User: The target is a sigma factor from Streptosporangiaceae, or possibly one domain of it: MSGVEHDFGAFVAARATSLLRVAYLACGDETEAEDLLQTALERTYRKWDRVDHDNPEPYVRRVIVNAAISRARRRAVLSIVPMHSPPERPARGGGPG

The starting binder is this nanobody: EVQLVESGGGLVQAGGSLRLSCVASGIISKFRFMAWYRQPPGNERDWVATIYRWEPFYADSVKGRFTVSRDNAKNTLYLQMNSLEPEDTATYYCWDDGNRIWGQGTLVTVSS

Folding the sequences together gives this model.
């Protein structure tokens, strides 16, 4: 059965919009959120056999948040504005969607 | 009102190739995904491939043989199908998530 919940295409069709909102809350920028979701979908796709097909969302949300943290840390390293960037603790990472 | 029109289907021998097109008659957001599905005779509609922005995703049964792509300037979604097998015989449908609409379908028949 290529139902909505069991294959990757069905998952994307059902959840992409809500996951985009999670990405937006994690980074605050619409374009960056699209990039984060694209990255999270690619990573989830590569690991699809290992993901709980009955409930894949927590895995994908974690991927989004981790990607947002990584981008924020990389941005802080490239910035020469010394605001005591606290990159070790994600700022509102995994914020409510 | 947005409409999707698929074309490019037909009869092809096993091992052959076809390229399907899906032309949209309206605005398709670059921030939404589009997909190909197929309905084999007597069966349910199955996911084939999705494209989100520029990142493609495939059902296991078509990986390595099919390529989905998108030309935003032409409002067109493509499916390049190579190494076709009789099991690929189906009506192929285009899906646009942004407008939540299906195309009318294009029949692909792969003969032995």
């Amino acid at each position: 059965m290529s139902g909505v919940e069991h294959d990757f295409g069905a998952f994307v069709a059902a959840r992409a919009t809500s996951l985009l909102r999670v990405a937006y809350l994690a980074c605050g920028d619409e374009t960056e959120a699209e990039d984060l979701l694209q990255t999270a979908l690619e990573r989830t796709y590569r690991k699809w056999d290992r993901v709980d097909h009955d409930n894949p969302e927590p895995y994908v949300r974690r991927v989004i948040v981790n990607a947002a943290i990584s981008r924020a840390r990389r941005r802080a390293v490239l910035s020469i504005v010394p605001m005591h960037s606290p990159p070790e603790r994600p700022a509102r990472g995994g914020g409510p969607g | 009102e947005v409409q999707l029109v698929e074309s490019g289907g037909g009869l092809v021998q096993a091992g052959g190739s076809l390229r399907l097109s899906c032309v949209a008659s309206g605005i398709i957001s670059k921030f939404r995904f589009m997909a190909w599905y197929r309905q084999p005779p007597g069966n349910e509609r199955d996911w084939v491939a999705t494209i989100y922005r520029w990142e493609p995703f495939y059902a296991d049964s078509v990986k390595g043989r099919f390529t989905v792509s998108r030309d935003n300037a032409k409002n067109t979604l493509y499916l390049q199908m190579n190494s076709l097998e009789p099991e690929d015989t189906a009506t192929y449908y285009c899906w646009d998530d942004g407008n939540r609409i299906w195309g009318q379908g294009t029949l692909v028949t792969v003969s032995s």

Where does it sit?

Reply: Against a largely helical surface. Its CDR1 and framework meet the target around Gly9, Val12, Ala13 and Ala16, while CDR2 covers a partly acidic stretch from Glu34 to Tyr45. Numbering is sequential along each chain, with no antibody scheme. All structures and binding outcomes here are model predictions, not measurements.

User: The first round is R32I+E55L+P56T+G98A. What happens?

Reply: Binder Arg32 grazes target Thr17 and Leu20, Glu55 lies against target Gln38 and Glu42, and Pro56 and Gly98 have no steady contact. Computed binding goes up, making this the parent sequence, the base for further changes.

The pose shifts. Binder Leu55 rests on target Gln38, Leu41 and Glu42, Ile32 meets target Glu34, and Thr56 and Ala98 touch only lightly. Removing a negative charge beside target Glu42 plausibly helps, but no change is isolated.

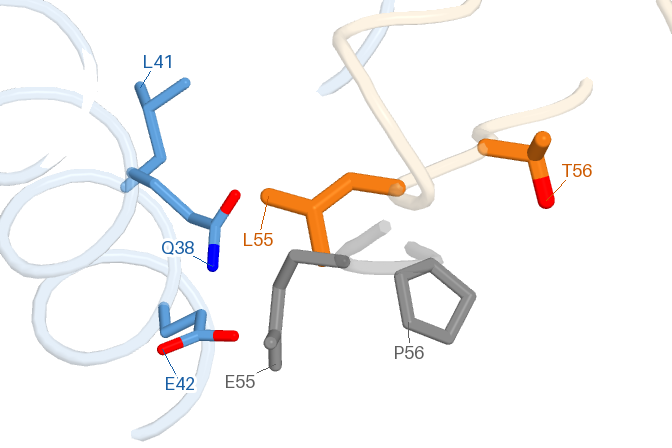
E55L and P56T with target Gln38, Leu41 and Glu42; old side chains are gray, new ones orange and target residues blue. Each close-up shows one of several predicted models, with close polar atoms joined by dashes; the text counts only contacts that most of the models share.

User: What about Y58N?

Reply: Binder Tyr58 hydrogen-bonds to target Glu5 through its backbone. The modelled interaction is about the same, so the parent sequence stays. Asn58 has no steady contact, suggesting that neither the ring nor that bond is essential.

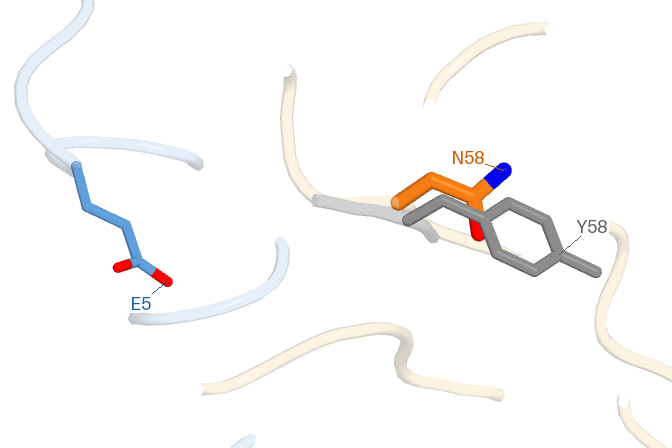
Y58N with target Glu5.

User: And A35L?

Reply: Binder Ala35 just reaches target Ala13. The variant is expected to be a much weaker binder and is dropped. Leu35 presses on Ala13, while binder Thr50 and Asp97 lose hydrogen bonds to the target backbone at Gly9 and Thr17. The larger side chain probably props the surfaces apart.

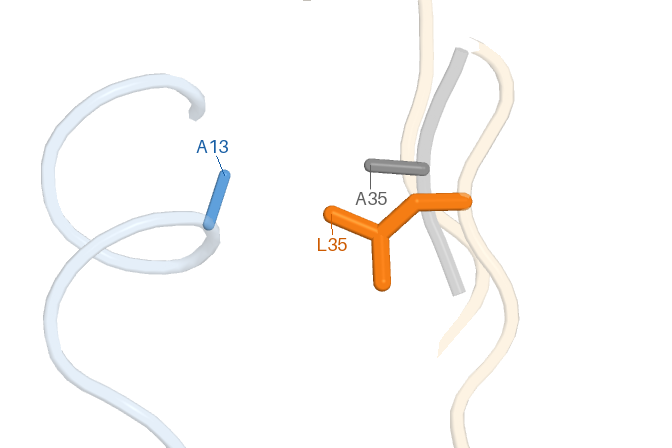
A35L with target Ala13.

User: What does F57Y do?

Reply: Binder Phe57 nestles among target Glu5, Phe8, Gly9 and Tyr45. The modelled interaction gets stronger, and Tyr57 joins the parent sequence. It touches the same residues, so the contacts don't explain the gain, though a hydroxyl may suit this partly polar spot.

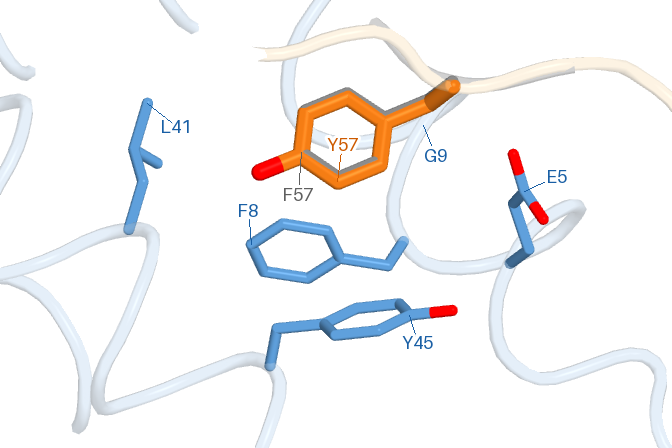
F57Y with target Glu5, Phe8, Gly9, Leu41 and Tyr45.

User: How does R100D fare?

Reply: Binder Arg100, in CDR3, has no steady partner on the target here. Computed binding goes down sharply, and the change is discarded. The model cannot place the variant with confidence, and the old contacts offer no explanation.

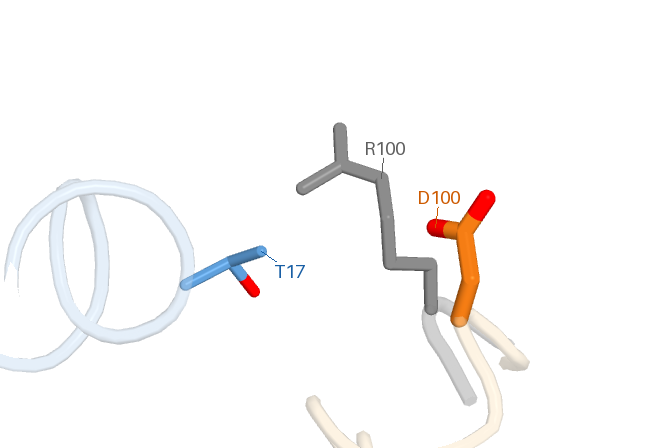
R100D laid onto the parent's pose, with target Thr17.

User: What comes of F33M+T50V+L55W+D97P?

Reply: Binder Phe33 covers target Val12, Ala13 and Ala16, and Leu55 covers target Gln38, Leu41 and Glu42. Binder Thr50 hydrogen-bonds to the target's Gly9 backbone, and Asp97 to its Thr17. By the model, this variant is far less likely to bind, so the parent sequence stands.

No reliable pose emerges. Valine and proline cannot supply those side-chain hydrogen bonds, which may contribute, but any of the four changes could matter.

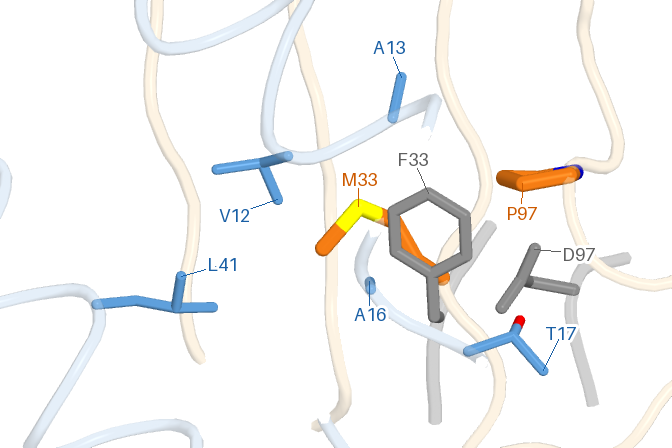
F33M and D97P with target Val12, Ala13, Ala16, Thr17 and Leu41.

User: And F33R+Y52F+R53K+L55Y?

Reply: Binder Phe33 and Leu55 sit as before. Tyr52 lies on target Leu37, Gln38 and Leu41, while Arg53 forms a salt bridge with target Asp35 and a hydrogen bond with Gln38. Both also bond to the target's Glu34 backbone. The modelled interaction gets much weaker, and nothing is kept.

Binder Phe52 and Lys53 lose those polar links, and Arg33 retains only target Ala16, although Tyr55 gains a hydrogen bond to target Glu42. The lost CDR2 bonds are a plausible cause, untested on their own.

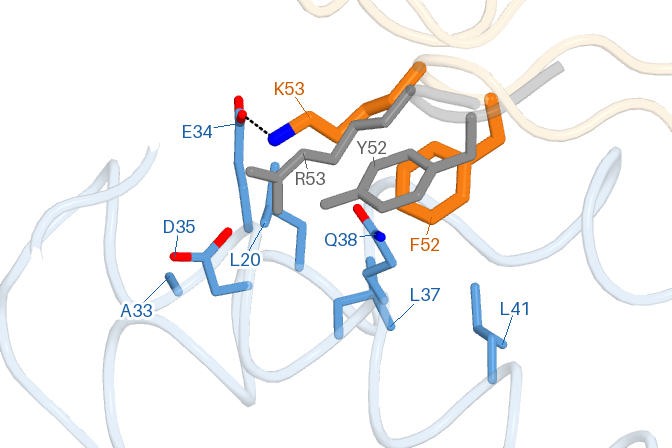
Y52F and R53K with target Glu34, Asp35, Leu37, Gln38 and Leu41.

User: What happens with F33A?

Reply: The binder's Phe33 ring still lies across target Val12, Ala13 and Ala16. Computed binding goes up, and Ala33 enters the parent sequence. It only brushes Val12 and Ala16, but binder Ile32 moves from target Glu34 onto Ala16 and Leu20, and binder Lys30 reaches Glu34. A small residue seems to let CDR1 settle more favorably.

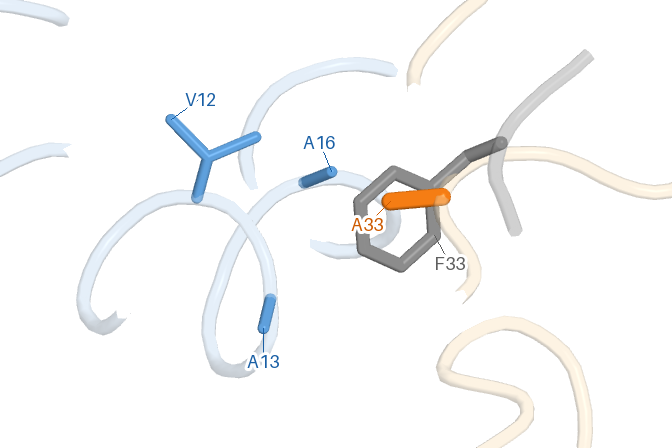
F33A with target Val12, Ala13 and Ala16.

User: How about N99Q?

Reply: Binder Asn99 makes no lasting target contact. Computed binding holds level, and the parent sequence stays. Gln99 finds no partner either, probably why this conservative swap matters little.

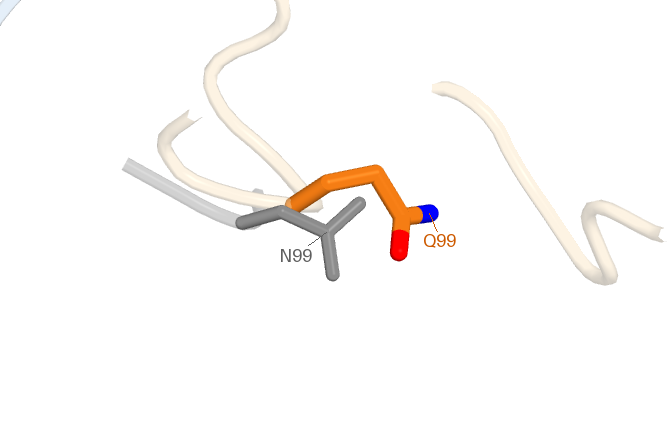
N99Q, with no target residue close enough to draw.

User: What does the round with I32T+Y52V+R53Q+Y57D give?

Reply: Binder Ile32 rests on target Ala16, Thr17 and Leu20. Tyr52 and Arg53 hold the target's Glu34 to Leu41 stretch, and Tyr57 sits by its Phe8 and Tyr45. The variant is expected to bind far more weakly and is set aside.

It adopts a different pose, with binder Val52 on target Ala26, Val65 and Ile69, and Gln53 bonding to the target's Val22 backbone. Replacing so many contacting side chains together probably undoes the original fit.

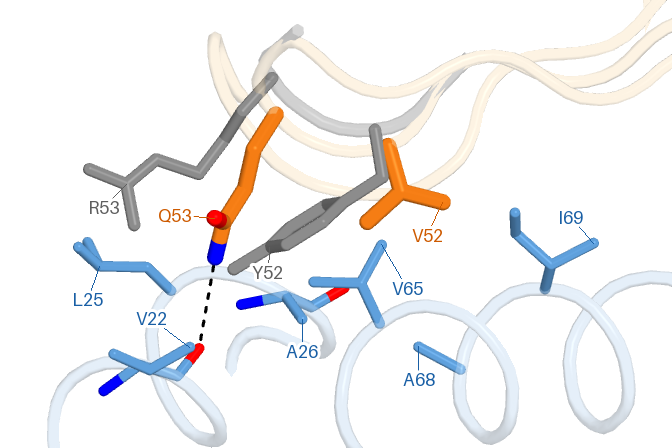
Y52V and R53Q with target Val22, Ala26, Val65 and Ile69, the old binder laid onto the new pose.

User: And W54V?

Reply: Binder Trp54 leans on target Gln38. The modelled interaction is essentially unchanged, and Trp54 stays. Val54 hardly reaches Gln38, so that contact appears dispensable.

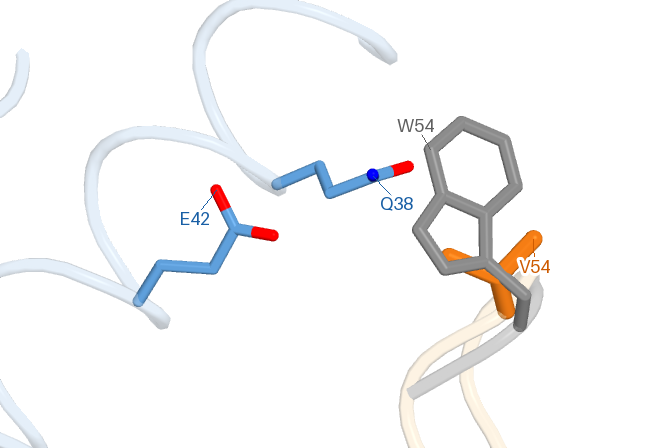
W54V with target Gln38 and Glu42.

User: What about F31Q?

Reply: Binder Phe31 has no steady contact in the current parent sequence. The variant is about as likely to bind, by the model, and is not adopted. Gln31 also lacks a partner, and binder Lys30 leaves target Glu34 at no evident cost.

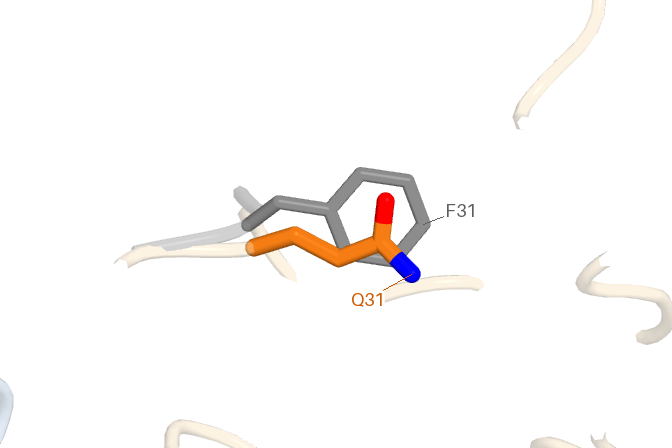
F31Q, with no target residue in drawing range.

User: How does W95M fare?

Reply: Binder Trp95, in CDR3, lies against target Ala13 and hydrogen-bonds to its backbone. Computed binding goes down, so Trp95 stays. Met95 still touches Ala13 but has no ring NH to donate, and the missing bond likely explains the drop.

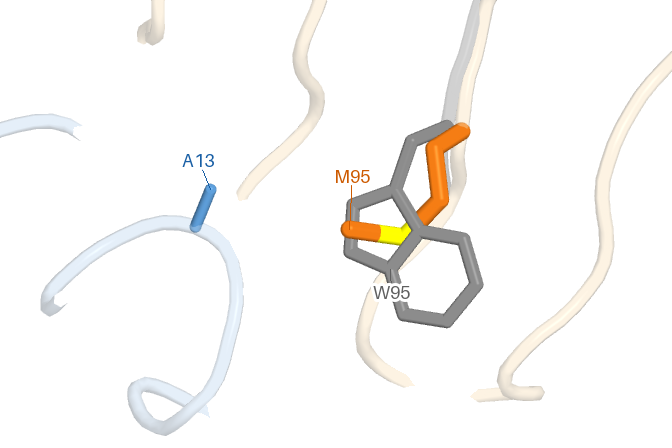
W95M with target Ala13.

User: What happens with A35D+Y52I+T56F+R100Y?

Reply: Binder Ala35 and Thr56 skim target Ala13 and Glu5, respectively. Tyr52 grips the target's Glu34 to Leu41 stretch, and Arg100 now bonds to its Ala14 backbone. The modelled interaction gets far weaker, and the set is rejected.

The model finds no dependable placement. Burying a charge near target Ala13 and losing the tyrosine's hydrogen bond are both suspects, but this round cannot separate the changes.

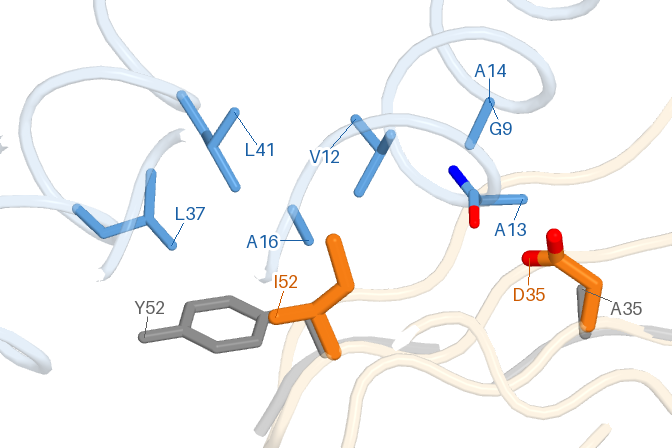
Y52I and A35D laid onto the parent's pose, with target Val12, Ala13, Leu37 and Leu41.

User: And R53K+Y58V+A59I+A98P?

Reply: Binder Arg53 links to target Glu34, Asp35 and Gln38. The backbones of binder Tyr58 and Ala98 bond to target Glu5 and Thr17, and Ala59 grazes target His6. Computed binding falls steeply, leaving the parent sequence in place.

Lys53 keeps the Asp35 salt bridge but loses arginine's hydrogen bonds, and Pro98, lacking a backbone NH, loses the Thr17 bond. Val58 retains its bond and Ile59 meets His6. The losses at binder positions 53 and 98 are plausible causes, though neither is isolated.

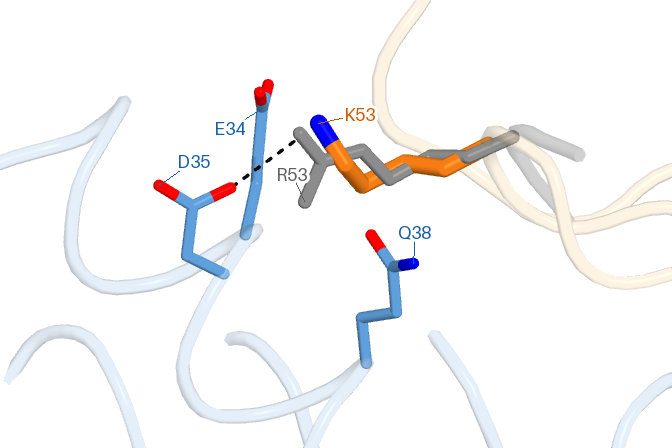
R53K with target Glu34, Asp35 and Gln38.

User: What does I28T+S29G+F31P+W54G do?

Reply: Of these binder residues, only Trp54 steadily touches the target, at Gln38. Computed binding is about the same, and none is carried forward. No replacement makes steady contact, again suggesting that these side chains contribute little.

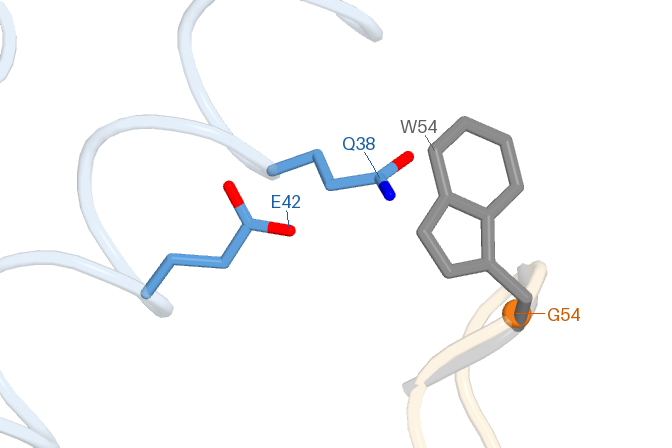
W54G with target Gln38 and Glu42.

User: How about R100E?

Reply: Binder Arg100 hydrogen-bonds to the backbone of target Ala14. The modelled interaction stays comparable, and Arg100 remains. Glu100 has no steady contact, so that bond looks optional. Negative charge alone therefore seems a poor explanation for R100D, although that change was made on a different parent sequence.

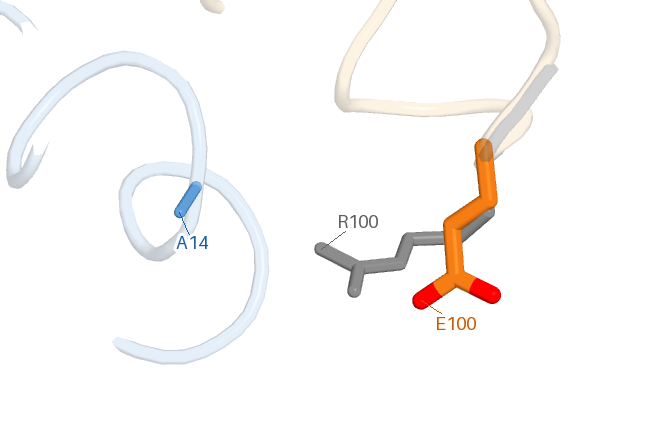
R100E with target Ala14.

User: And I28T alone?

Reply: Binder Ile28, in CDR1, has no regular target contact. Computed binding scarcely moves, and the parent sequence stays. Thr28 has none either, consistent with a position outside the interface.

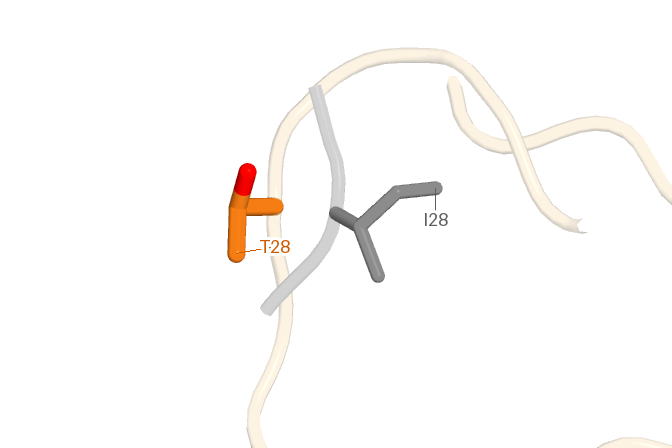
I28T, with no target residue near enough to show.

User: What comes of D97F?

Reply: Binder Asp97 touches target Ala13 and hydrogen-bonds to the backbones of Ala16 and Thr17 and to Thr17's side chain. The variant is much less likely to bind, by the model, and is dropped. Its pose is uncertain, probably because a bulky nonpolar ring cannot replace that polar network.

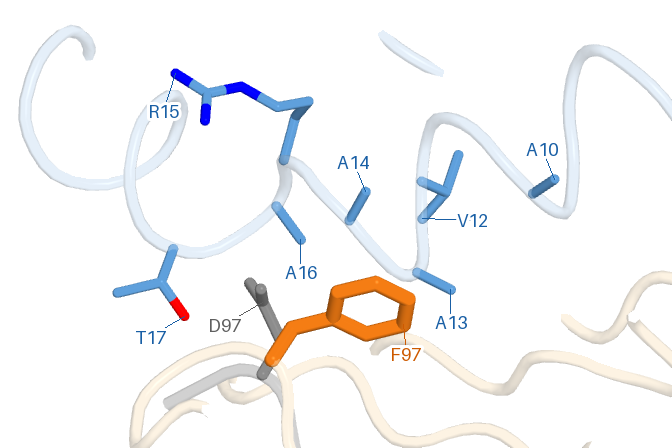
D97F laid onto the parent's pose, with target Ala13, Ala16 and Thr17.

User: Which design is best overall?

Reply: The one carrying R32I+F33A+E55L+P56T+F57Y+G98A: EVQLVESGGGLVQAGGSLRLSCVASGIISKFIAMAWYRQPPGNERDWVATIYRWLTYYADSVKGRFTVSRDNAKNTLYLQMNSLEPEDTATYYCWDDANRIWGQGTLVTVSS

It is expected to be a much stronger binder than the start, and its interface is predicted with confidence.

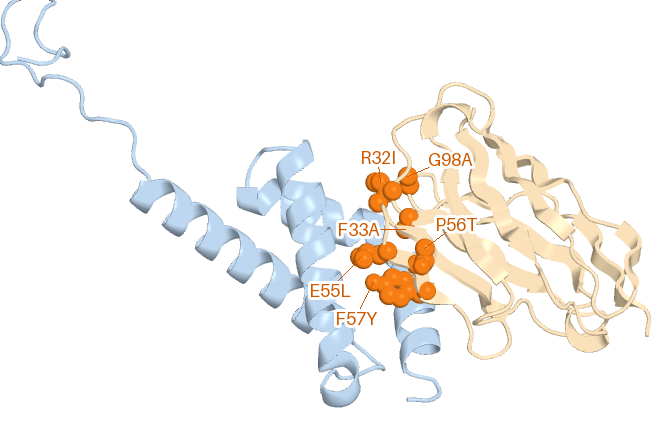
The whole final complex, with the target pale blue, the binder pale orange and side chains that differ from the start as orange spheres.

User: So what does this target want from a binder?

Reply: The predictions favor a close fit around target Ala13, with hydrogen bonds to the nearby backbone. Single changes support small side chains at binder positions 33 and 35, the hydrogen-bonding Trp95 and Asp97, and Tyr57 beside target Phe8 and Tyr45.

Combined changes suggest, less certainly, keeping binder Tyr52 and Arg53 for their polar links around target Glu34 and Asp35, hydrophobic Ile32 and Leu55 by target Leu20 and Leu41, and binder Thr50 and Ala98 for their hydrogen bonds.

Binder positions 28, 29, 31, 54, 58 and 99 tolerate the replacements tried. The predictions disfavor bulk at 35, aspartate at 100, and side chains that give up the bonds at 95 and 97, and probably those at 52 and 53.